Engineer: How does a nanobody grip a site made largely of strands, where greasy side chains lie among backbone groups that need hydrogen bonds? The target is OLC1v1007935C1 from Oldenlandia corymbosa var. corymbosa, possibly just one domain of it.

Target sequence: MTCFTPNSVTITLILIIRLWCGFVNSTPNTTIDKEVCSGGTYLAGDPYTNSVAYVLDEVMINTPYSPGYQYGVFSPFLNSPALGFGGCAQFLSPLECSSCMVAAFNEVLKRCCGYVSGAVILTDCSIGYKDIEPDL

Starting nanobody: QVQLVESGGGLVQAGGSLRLSCAASGSTFGIIAMGWYRQAPGKQRDFLAVISSNGNTAYADSVKGRFTISRDNAKNTAYLQMNSLKVEDTAVYYCAAWTMTGDSKAYWGQGTQVTVSS

Structure prediction before any mutation:
Amino acid sequence: MTCFTPNSVTITLILIIRLWCGFVNSTPNTTIDKEVCSGGTYLAGDPYTNSVAYVLDEVMINTPYSPGYQYGVFSPFLNSPALGFGGCAQFLSPLECSSCMVAAFNEVLKRCCGYVSGAVILTDCSIGYKDIEPDL
Amino acid sequence: QVQLVESGGGLVQAGGSLRLSCAASGSTFGIIAMGWYRQAPGKQRDFLAVISSNGNTAYADSVKGRFTISRDNAKNTAYLQMNSLKVEDTAVYYCAAWTMTGDSKAYWGQGTQVTVSS
Repeated sequence: MTCFTPNSVTITLILIIRLWCGFVNSTPNTTIDKEVCSGGTYLAGDPYTNSVAYVLDEVMINTPYSPGYQYGVFSPFLNSPALGFGGCAQFLSPLECSSCMVAAFNEVLKRCCGYVSGAVILTDCSIGYKDIEPDL
Repeated sequence: QVQLVESGGGLVQAGGSLRLSCAASGSTFGIIAMGWYRQAPGKQRDFLAVISSNGNTAYADSVKGRFTISRDNAKNTAYLQMNSLKVEDTAVYYCAAWTMTGDSKAYWGQGTQVTVSS
């Protein structure tokens, strides 16, 4: 159905269309667009668990305050290094980006638990991690 | 599909400097990080340095303070500035790149030889 409204109203229609379309696509939109889990699995107790937790936490916390709403970080544990990465849609406020990143964080942990690499792309934000050990 | 080409390798005297370049081409919009590794004959490929698309870096302890990674996003190119080179830095140097939704494995270049003479 169109975002259509009463007369006197061309300006009001434009404002209502924006509010209605924004309401229909509530901010942030955390609908899952894509999920990728790959590269095999690791067992509970593997030190890589700490690397993944570190980078995902850092990405979730720092993305809302990073220029361009993009943040990538490497774990400090060189034995089992991980890359974490994430981003938010430019139109989000920092609070909306933070809320989206929390949702993305929870989804990647739930969906890619135990995989060496995982990423979740929501409509308004994304998060992921990768194993950066060389694969010879 | 990302292709990586390293350049800038060669022969240098100990104490000298070299700058390596890694140019990425193909589907480069999805690159979230680039890195440098090296492999001496008979050894495993060793991590040296990585840089994220937003500029965060990490270094192996063995090269911290001597090597600097940087990137030019407009050229899709990563650089490794290597100073105070030692004979033990002699190796083939490889560039790596990671994409957000690609395979867990990095894309690799073919490598460039660096030889440090005493």

Analyst: It has to cover the nonpolar surface while satisfying the polar groups. At the start, the nanobody's CDR2 lies against the target's Tyr71, Gly72 and Phe74. CDR1 and CDR3 cover the target's Leu83 and Phe85, CDR3 hydrogen-bonds to its Lys130, and the framework meets its Ile132 and Pro134. Numbering is sequential along each chain, not an antibody scheme. Every structure here is computed, and every verdict on binding comes from a prediction rather than a measurement.

Engineer: What does p.Gly102Ser do in CDR3?

Analyst: It is expected to reduce affinity sharply. The backbone of Gly102 hydrogen-bonds to the target's Lys130, and with serine there is no reliable pose. The loop may need glycine's flexibility, or lack room for a side chain.

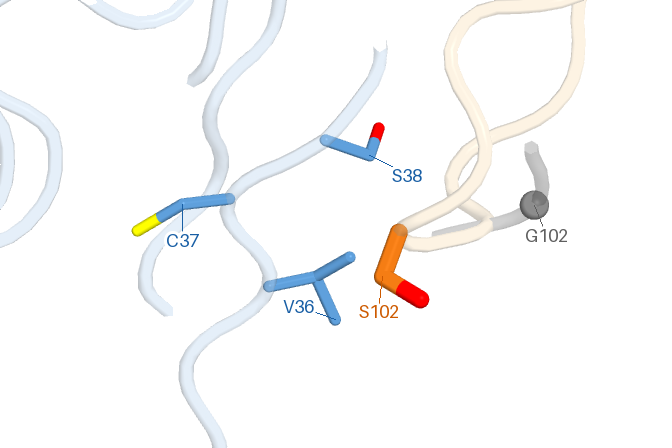
p.Gly102Ser laid onto the earlier pose near target Val36, Cys37 and Ser38, with the old residue gray, the new one orange and the target blue. Only one of the repeated predictions is pictured each time, with dashes for its possible hydrogen bonds; the discussion ignores those that don't recur across predictions.

Engineer: What about p.Ser53Arg and p.Asn56Ser in CDR2, with p.Met100Phe in CDR3?

Analyst: That candidate comes out behind in the prediction. Arg53 gains a hydrogen bond to the target's Gln70, and Phe100 extends methionine's contact with target Phe85 to Ile121 and Ser126. Ser56 keeps the bond to the target's Gly72 backbone, but the binder's Ser52 loses its own, and Ala33 leaves target Phe74. These losses may outweigh the gains, though no single substitution can be blamed.

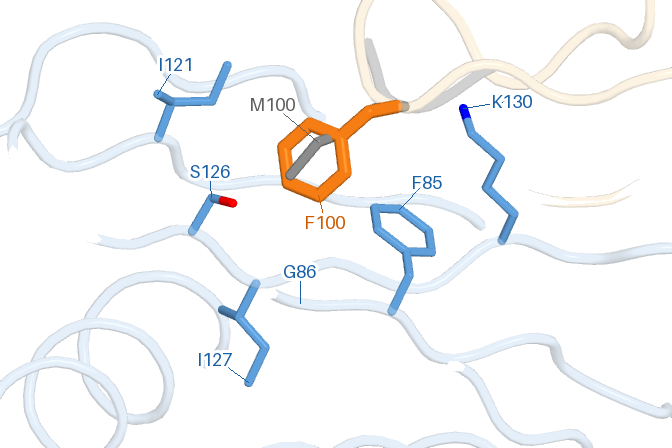
p.Met100Phe with target Phe85, Ile121 and Ser126.

Engineer: And p.Ser52Thr, p.Asn54Phe and p.Tyr59Trp, all in CDR2?

Analyst: Together they are expected to hurt badly, and no convincing complex emerges. Ser52 and Asn54 both hydrogen-bond to the target's Gly72 backbone, while Tyr59 only grazes its Leu78. Phenylalanine's side chain cannot make that bond, and the added bulk could crowd the strand.

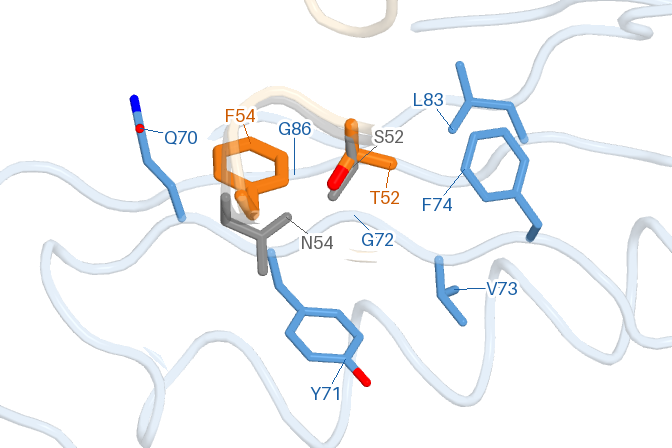
p.Asn54Phe and p.Ser52Thr with target Tyr71, Gly72 and Phe74.

Engineer: How do p.Ile51Arg and p.Ala58Val in CDR2 fare with p.Trp98Phe in CDR3?

Analyst: They are far inferior by the score. Positions 51 and 58 relate to the target's Phe74 as before, and Phe98, like tryptophan, lies against target Leu83, Lys130 and Ile132. However, the binder's Asp103 and Ser104 lose backbone hydrogen bonds to target Lys130 and Ser38, respectively. The smaller ring might support CDR3 less well, but its effect is not isolated.

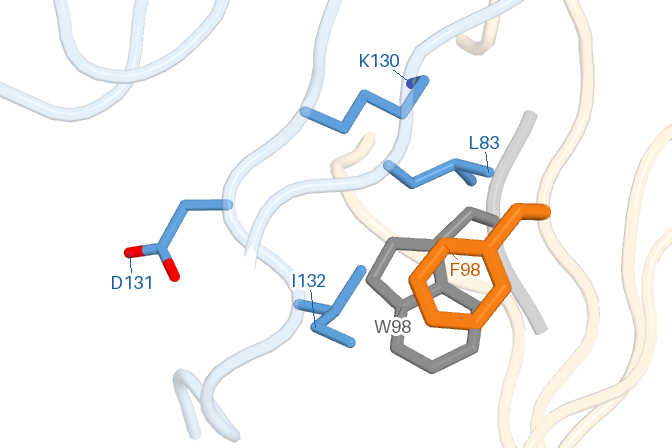
p.Trp98Phe with target Leu83, Lys130 and Ile132.

Engineer: Take p.Lys105Tyr alone, in CDR3.

Analyst: It is expected to be a weaker binder. Neither residue steadily touches the target. The binder's Met100 gains contact with target Gly86, but Thr101 leaves target Ile121 and Ser104 loses its bond to target Ser38, suggesting an indirect effect on the loop.

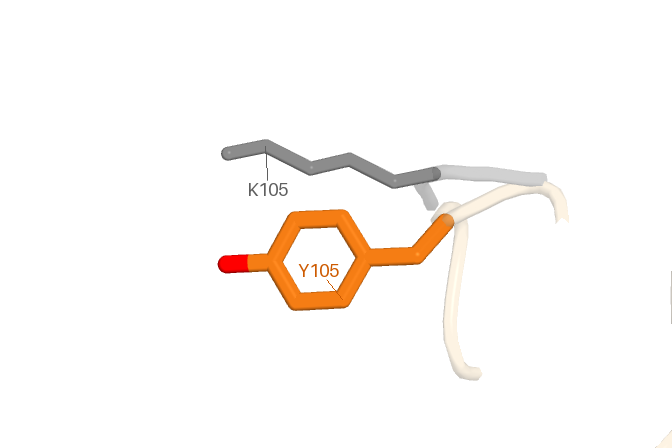
p.Lys105Tyr, with the old binder laid onto the new pose and no target residue close enough to draw.

Engineer: What happens with p.Phe29Ser in CDR1?

Analyst: This is expected to enhance affinity, and it becomes the current lead. Neither side chain makes a lasting contact with the target, so the contacts do not explain the gain.

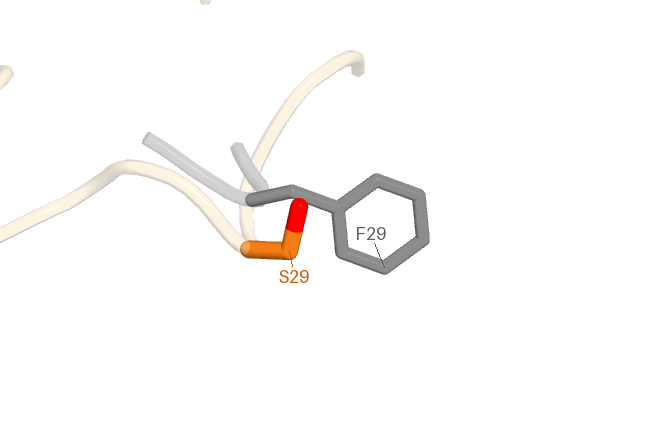
p.Phe29Ser, with no target residue close enough to draw.

Engineer: Keeping Ser29, what does p.Ser53Arg do by itself?

Analyst: It comes out ahead in the prediction and joins Ser29 in the current lead. Serine has no steady partner, whereas the longer arginine just reaches the target's Gln70. The binder's Ile32 also loses contact with target Lys130. Polar reach may be useful here, but so light a touch is thin evidence.

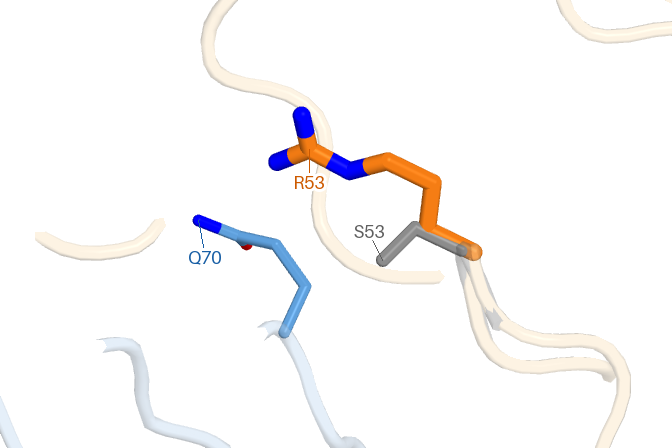
p.Ser53Arg with target Gln70.

Engineer: And p.Asn56Ser by itself?

Analyst: That is expected to be a much weaker binder. In the current lead, Asn56 hydrogen-bonds to the target's Tyr71 and Gly72 backbone. Serine keeps the Gly72 bond and touches target Phe74, but gives up Tyr71. The binder's Ser52 and Ala33 suffer the same losses as in the earlier combination, and Trp98 leaves target Leu83. The longer amide probably helps position its neighbors, so this substitution may account for that earlier setback.

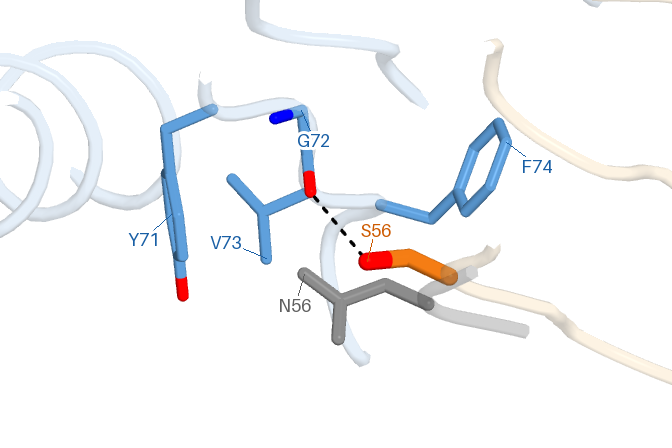
p.Asn56Ser with target Tyr71, Gly72 and Phe74.

Engineer: What if CDR3 takes p.Met100Asn?

Analyst: The substitution is expected to hurt. Methionine now spans the target's Phe85, Ala119, Ser126 and Ile127, and asparagine retains only Phe85. Despite some new contacts elsewhere, the binder's Ile32 and Thr101 also let go of target Leu83 and Ile121. A short, polar side chain seems a poor cover for this largely nonpolar patch.

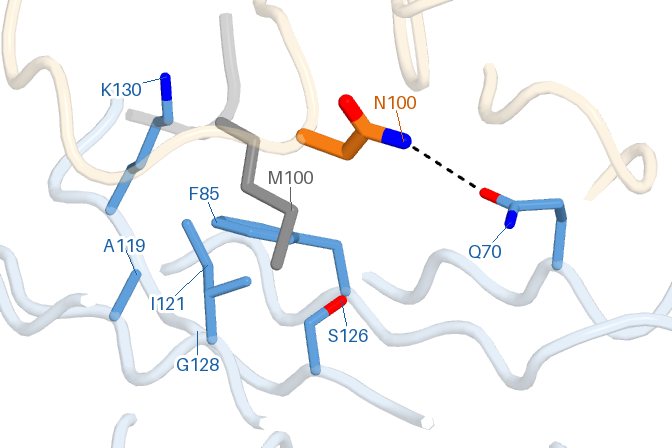
p.Met100Asn with target Phe85, Ala119 and Ser126.

Engineer: How about p.Ala106Arg, further along that loop?

Analyst: By the score, it is inferior to the current lead. Alanine has no steady contact, and arginine adds a hydrogen bond to the target's Glu133 backbone. But the binder's Arg45 and Trp108 lose target Pro134, and Val50 loses target Ile132. The new bond apparently does not repay the lost packing.

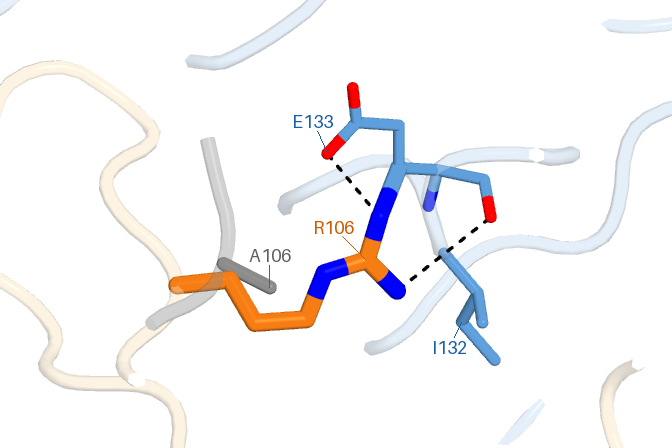
p.Ala106Arg with target Ile132 and Glu133.

Engineer: What does p.Thr99Val do in CDR3?

Analyst: It is expected to reduce affinity. Both residues make the same backbone hydrogen bond to the target's Lys130, so the contacts offer no explanation. Valine swaps a hydroxyl for a methyl, and that hydroxyl might matter within the loop.

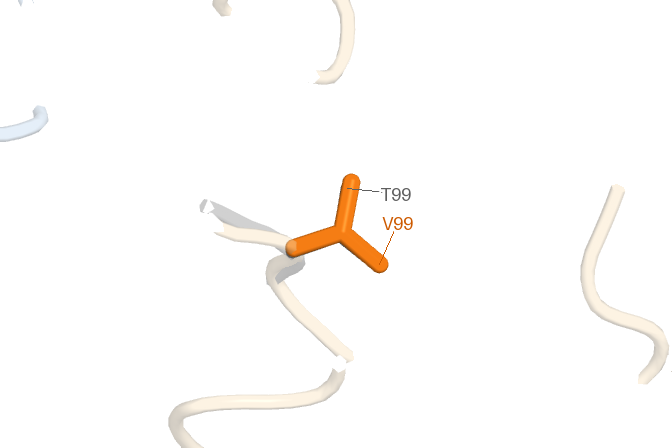
p.Thr99Val, with no target residue close enough to draw.

Engineer: Suppose p.Met100Phe, p.Ser104Ala and p.Ala106Arg come together.

Analyst: The result is expected to be a stronger binder, and all three enter the current lead. The pose shifts. Phe100 keeps the target's Phe85 and trades methionine's other partners for Gln70, Gly86 and Gly87, where a flat ring can plausibly lie close to the backbone. Position 104 moves from target Ser38 to nestle against Phe85 and Lys130, with a backbone hydrogen bond to the latter. Arg106 bonds to the backbones of target Ile132 and Glu133.

Elsewhere, the binder's Phe47 gains target Pro81 and Ile132, and Asn56 bonds to the target's Phe74 backbone. Ile32 and Ala33 release target Leu83, and Ser52 loses its bond to Gly72. Since Arg106 alone is predicted to hurt, the credit belongs to the combination.

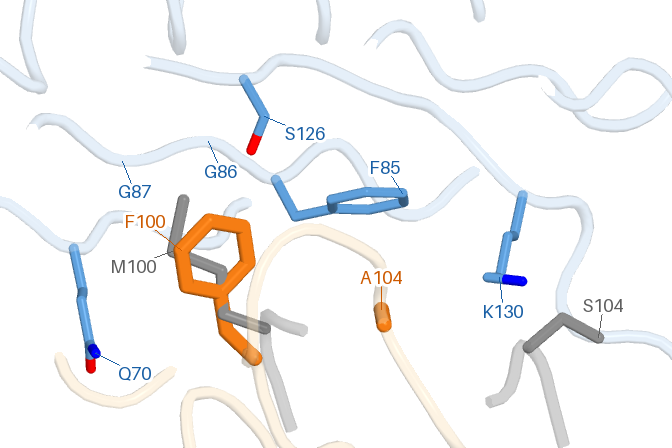
p.Met100Phe and p.Ser104Ala with target Gln70, Phe85, Gly86, Gly87 and Lys130, the old binder laid onto the new pose.

Engineer: From there, what about p.Gly30Phe in CDR1, with p.Asn56Asp and p.Phe100Trp?

Analyst: They come out far behind in the prediction, with no dependable pose. Gly30 only brushes the target's Gln70, Asn56 bonds to its Phe74 backbone, and Phe100 lies over its Phe85 to Gly87. Aspartate loses the amide's hydrogen-bond donor, and either larger ring could crowd the site, but the causes cannot be separated.

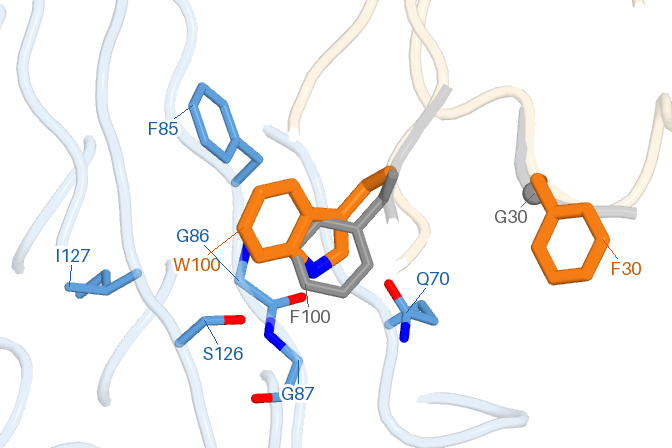
p.Phe100Trp and p.Gly30Phe with target Gln70, Phe85, Gly86 and Gly87.

Engineer: And p.Ser52His, p.Phe100Gln and p.Ala104Val?

Analyst: A large loss of affinity is expected, and again the binder finds no trustworthy placement. The small Ser52 sits against target Phe74, and Ala104 against target Phe85 and Lys130, so larger residues may not fit. Glutamine also removes the ring at 100. Any of these could be responsible.

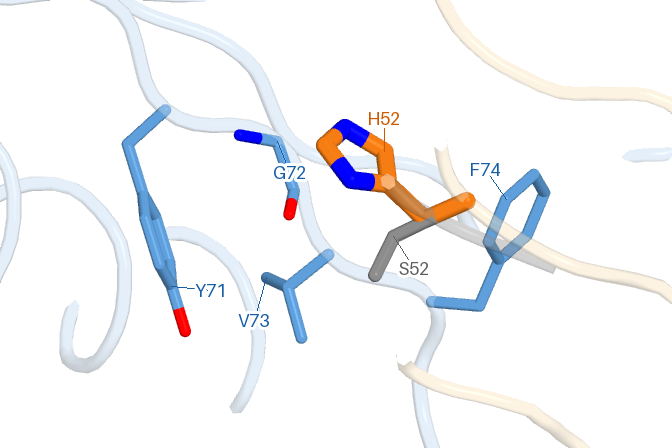
p.Ser52His with target Tyr71, Gly72, Val73 and Phe74.

Engineer: How does the set p.Arg53Tyr, p.Phe100Tyr and p.Arg106Glu compare?

Analyst: It is greatly inferior by the score, and its pose is unresolved. It removes the arginine now bonded to target Gln70 and the one bonded to the Ile132 and Glu133 backbones. Glutamate cannot donate those bonds and may be repelled by target Glu133, while Tyr100 brings a hydroxyl to a closely packed spot. None is tested separately.

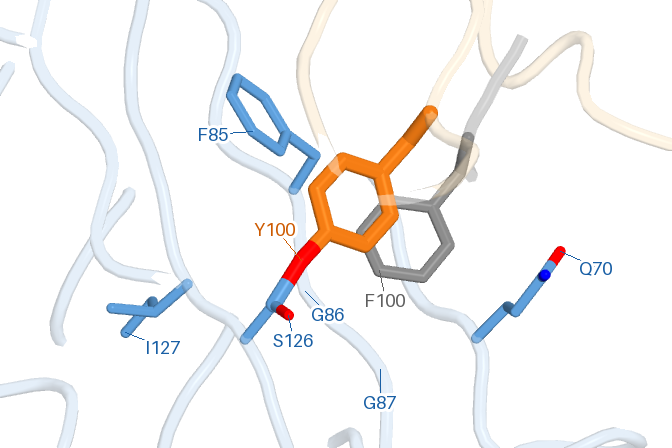
p.Phe100Tyr with target Gln70, Phe85, Gly86 and Gly87.

Engineer: What does p.Asn56Pro do?

Analyst: Proline is expected to hurt severely. It touches the target's Val73, but asparagine's hydrogen bond and packing with Phe74 disappear. The binder's Ser52 also leaves Phe74, and Val50 and Trp98 leave target Ile132. As with serine, the damage spreads, consistent with the amide helping to seat CDR2.

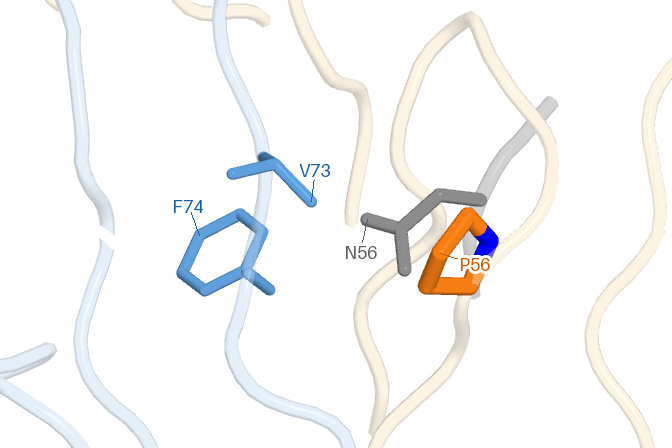
p.Asn56Pro with target Val73 and Phe74.

Engineer: Consider p.Gly30Glu, p.Ala58Leu and p.Arg106Tyr.

Analyst: This candidate is expected to be a weaker binder. Glu30 loses glycine's faint touch on target Gln70, while Leu58 turns a marginal contact into packing on target Phe74 and Leu78. Tyr106 bonds to target Glu133 and rests on Leu136, but drops the bond to Ile132. The pose shifts, and the binder's Tyr37 trades target Ile132 and Pro134 for Glu133 and Leu136, while Arg45 also loses Pro134. That framework rearrangement may cost more than the new contacts provide.

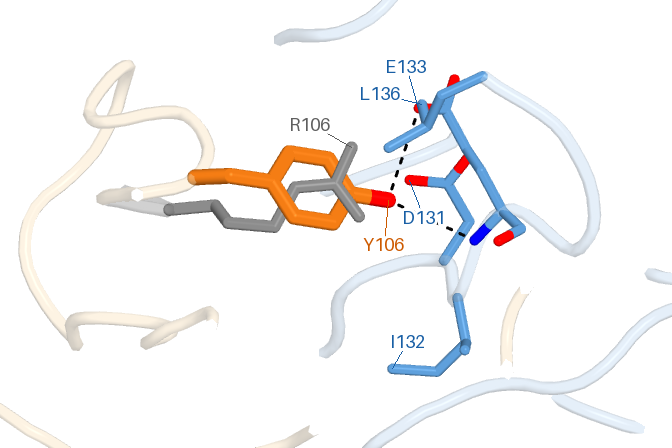
p.Arg106Tyr with target Ile132, Glu133 and Leu136, the old binder laid onto the new pose.

Engineer: And p.Ser29Ile in CDR1?

Analyst: It comes out about level in the prediction, so Ser29 stays. Both residues merely skim the target's Gln70. With isoleucine tolerated, the earlier gain from removing phenylalanine is unlikely to reflect a simple need for polarity.

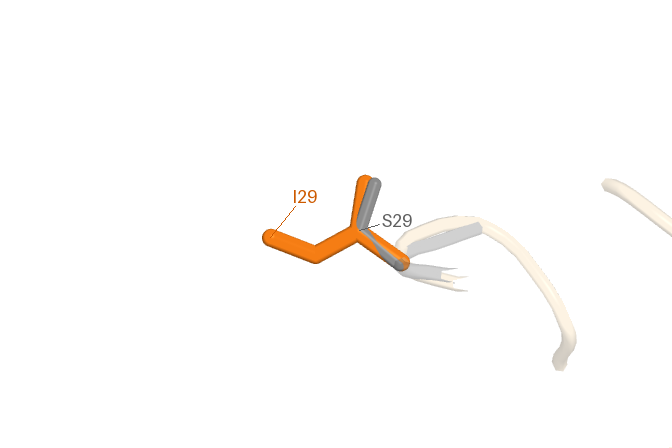
p.Ser29Ile, with no target residue close enough to draw.

Engineer: Which design is best overall?

Analyst: The one carrying p.Phe29Ser, p.Ser53Arg, p.Met100Phe, p.Ser104Ala and p.Ala106Arg. It is far superior to the start by the score, and its interface is predicted with confidence.

Final nanobody: QVQLVESGGGLVQAGGSLRLSCAASGSTSGIIAMGWYRQAPGKQRDFLAVISRNGNTAYADSVKGRFTISRDNAKNTAYLQMNSLKVEDTAVYYCAAWTFTGDAKRYWGQGTQVTVSS

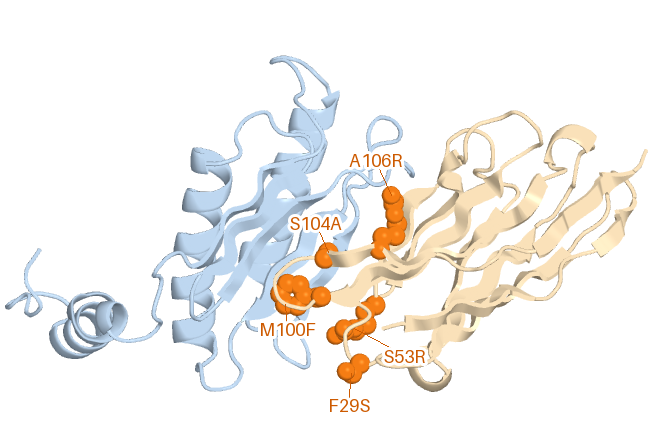
The whole final complex, with the target pale blue, the binder pale orange and side chains that differ from the start as orange spheres.

Engineer: So what does this target want from a binder?

Analyst: The predictions favor nonpolar cover for the target's Phe74, Leu83, Phe85 and Ile132, supplied by the binder's Ile32, Ala33, Phe47, Val50, Trp98 and Phe100. They also favor keeping Tyr37, Arg45 and Trp108 against target Pro134. Among the polar contacts, Asn56 has the clearest support, with its amide beside the target's Tyr71 to Phe74 strand. Arg53 reaches target Gln70, and Asp103 forms a salt bridge with target Lys130.

In CDR3, the predictions favor Phe100, a small Ala104 and a hydrogen-bond-donating Arg106 as a set. Single substitutions also support keeping Thr99, Gly102 and Lys105, though these were tested before the pose shifted. They argue against phenylalanine at 29, serine or proline at 56 and asparagine at 100. Extra bulk at 52, 54 or 104 is suspect, though seen only in combinations. Above all, the predictions discourage gaining a contact at the expense of packing already in place.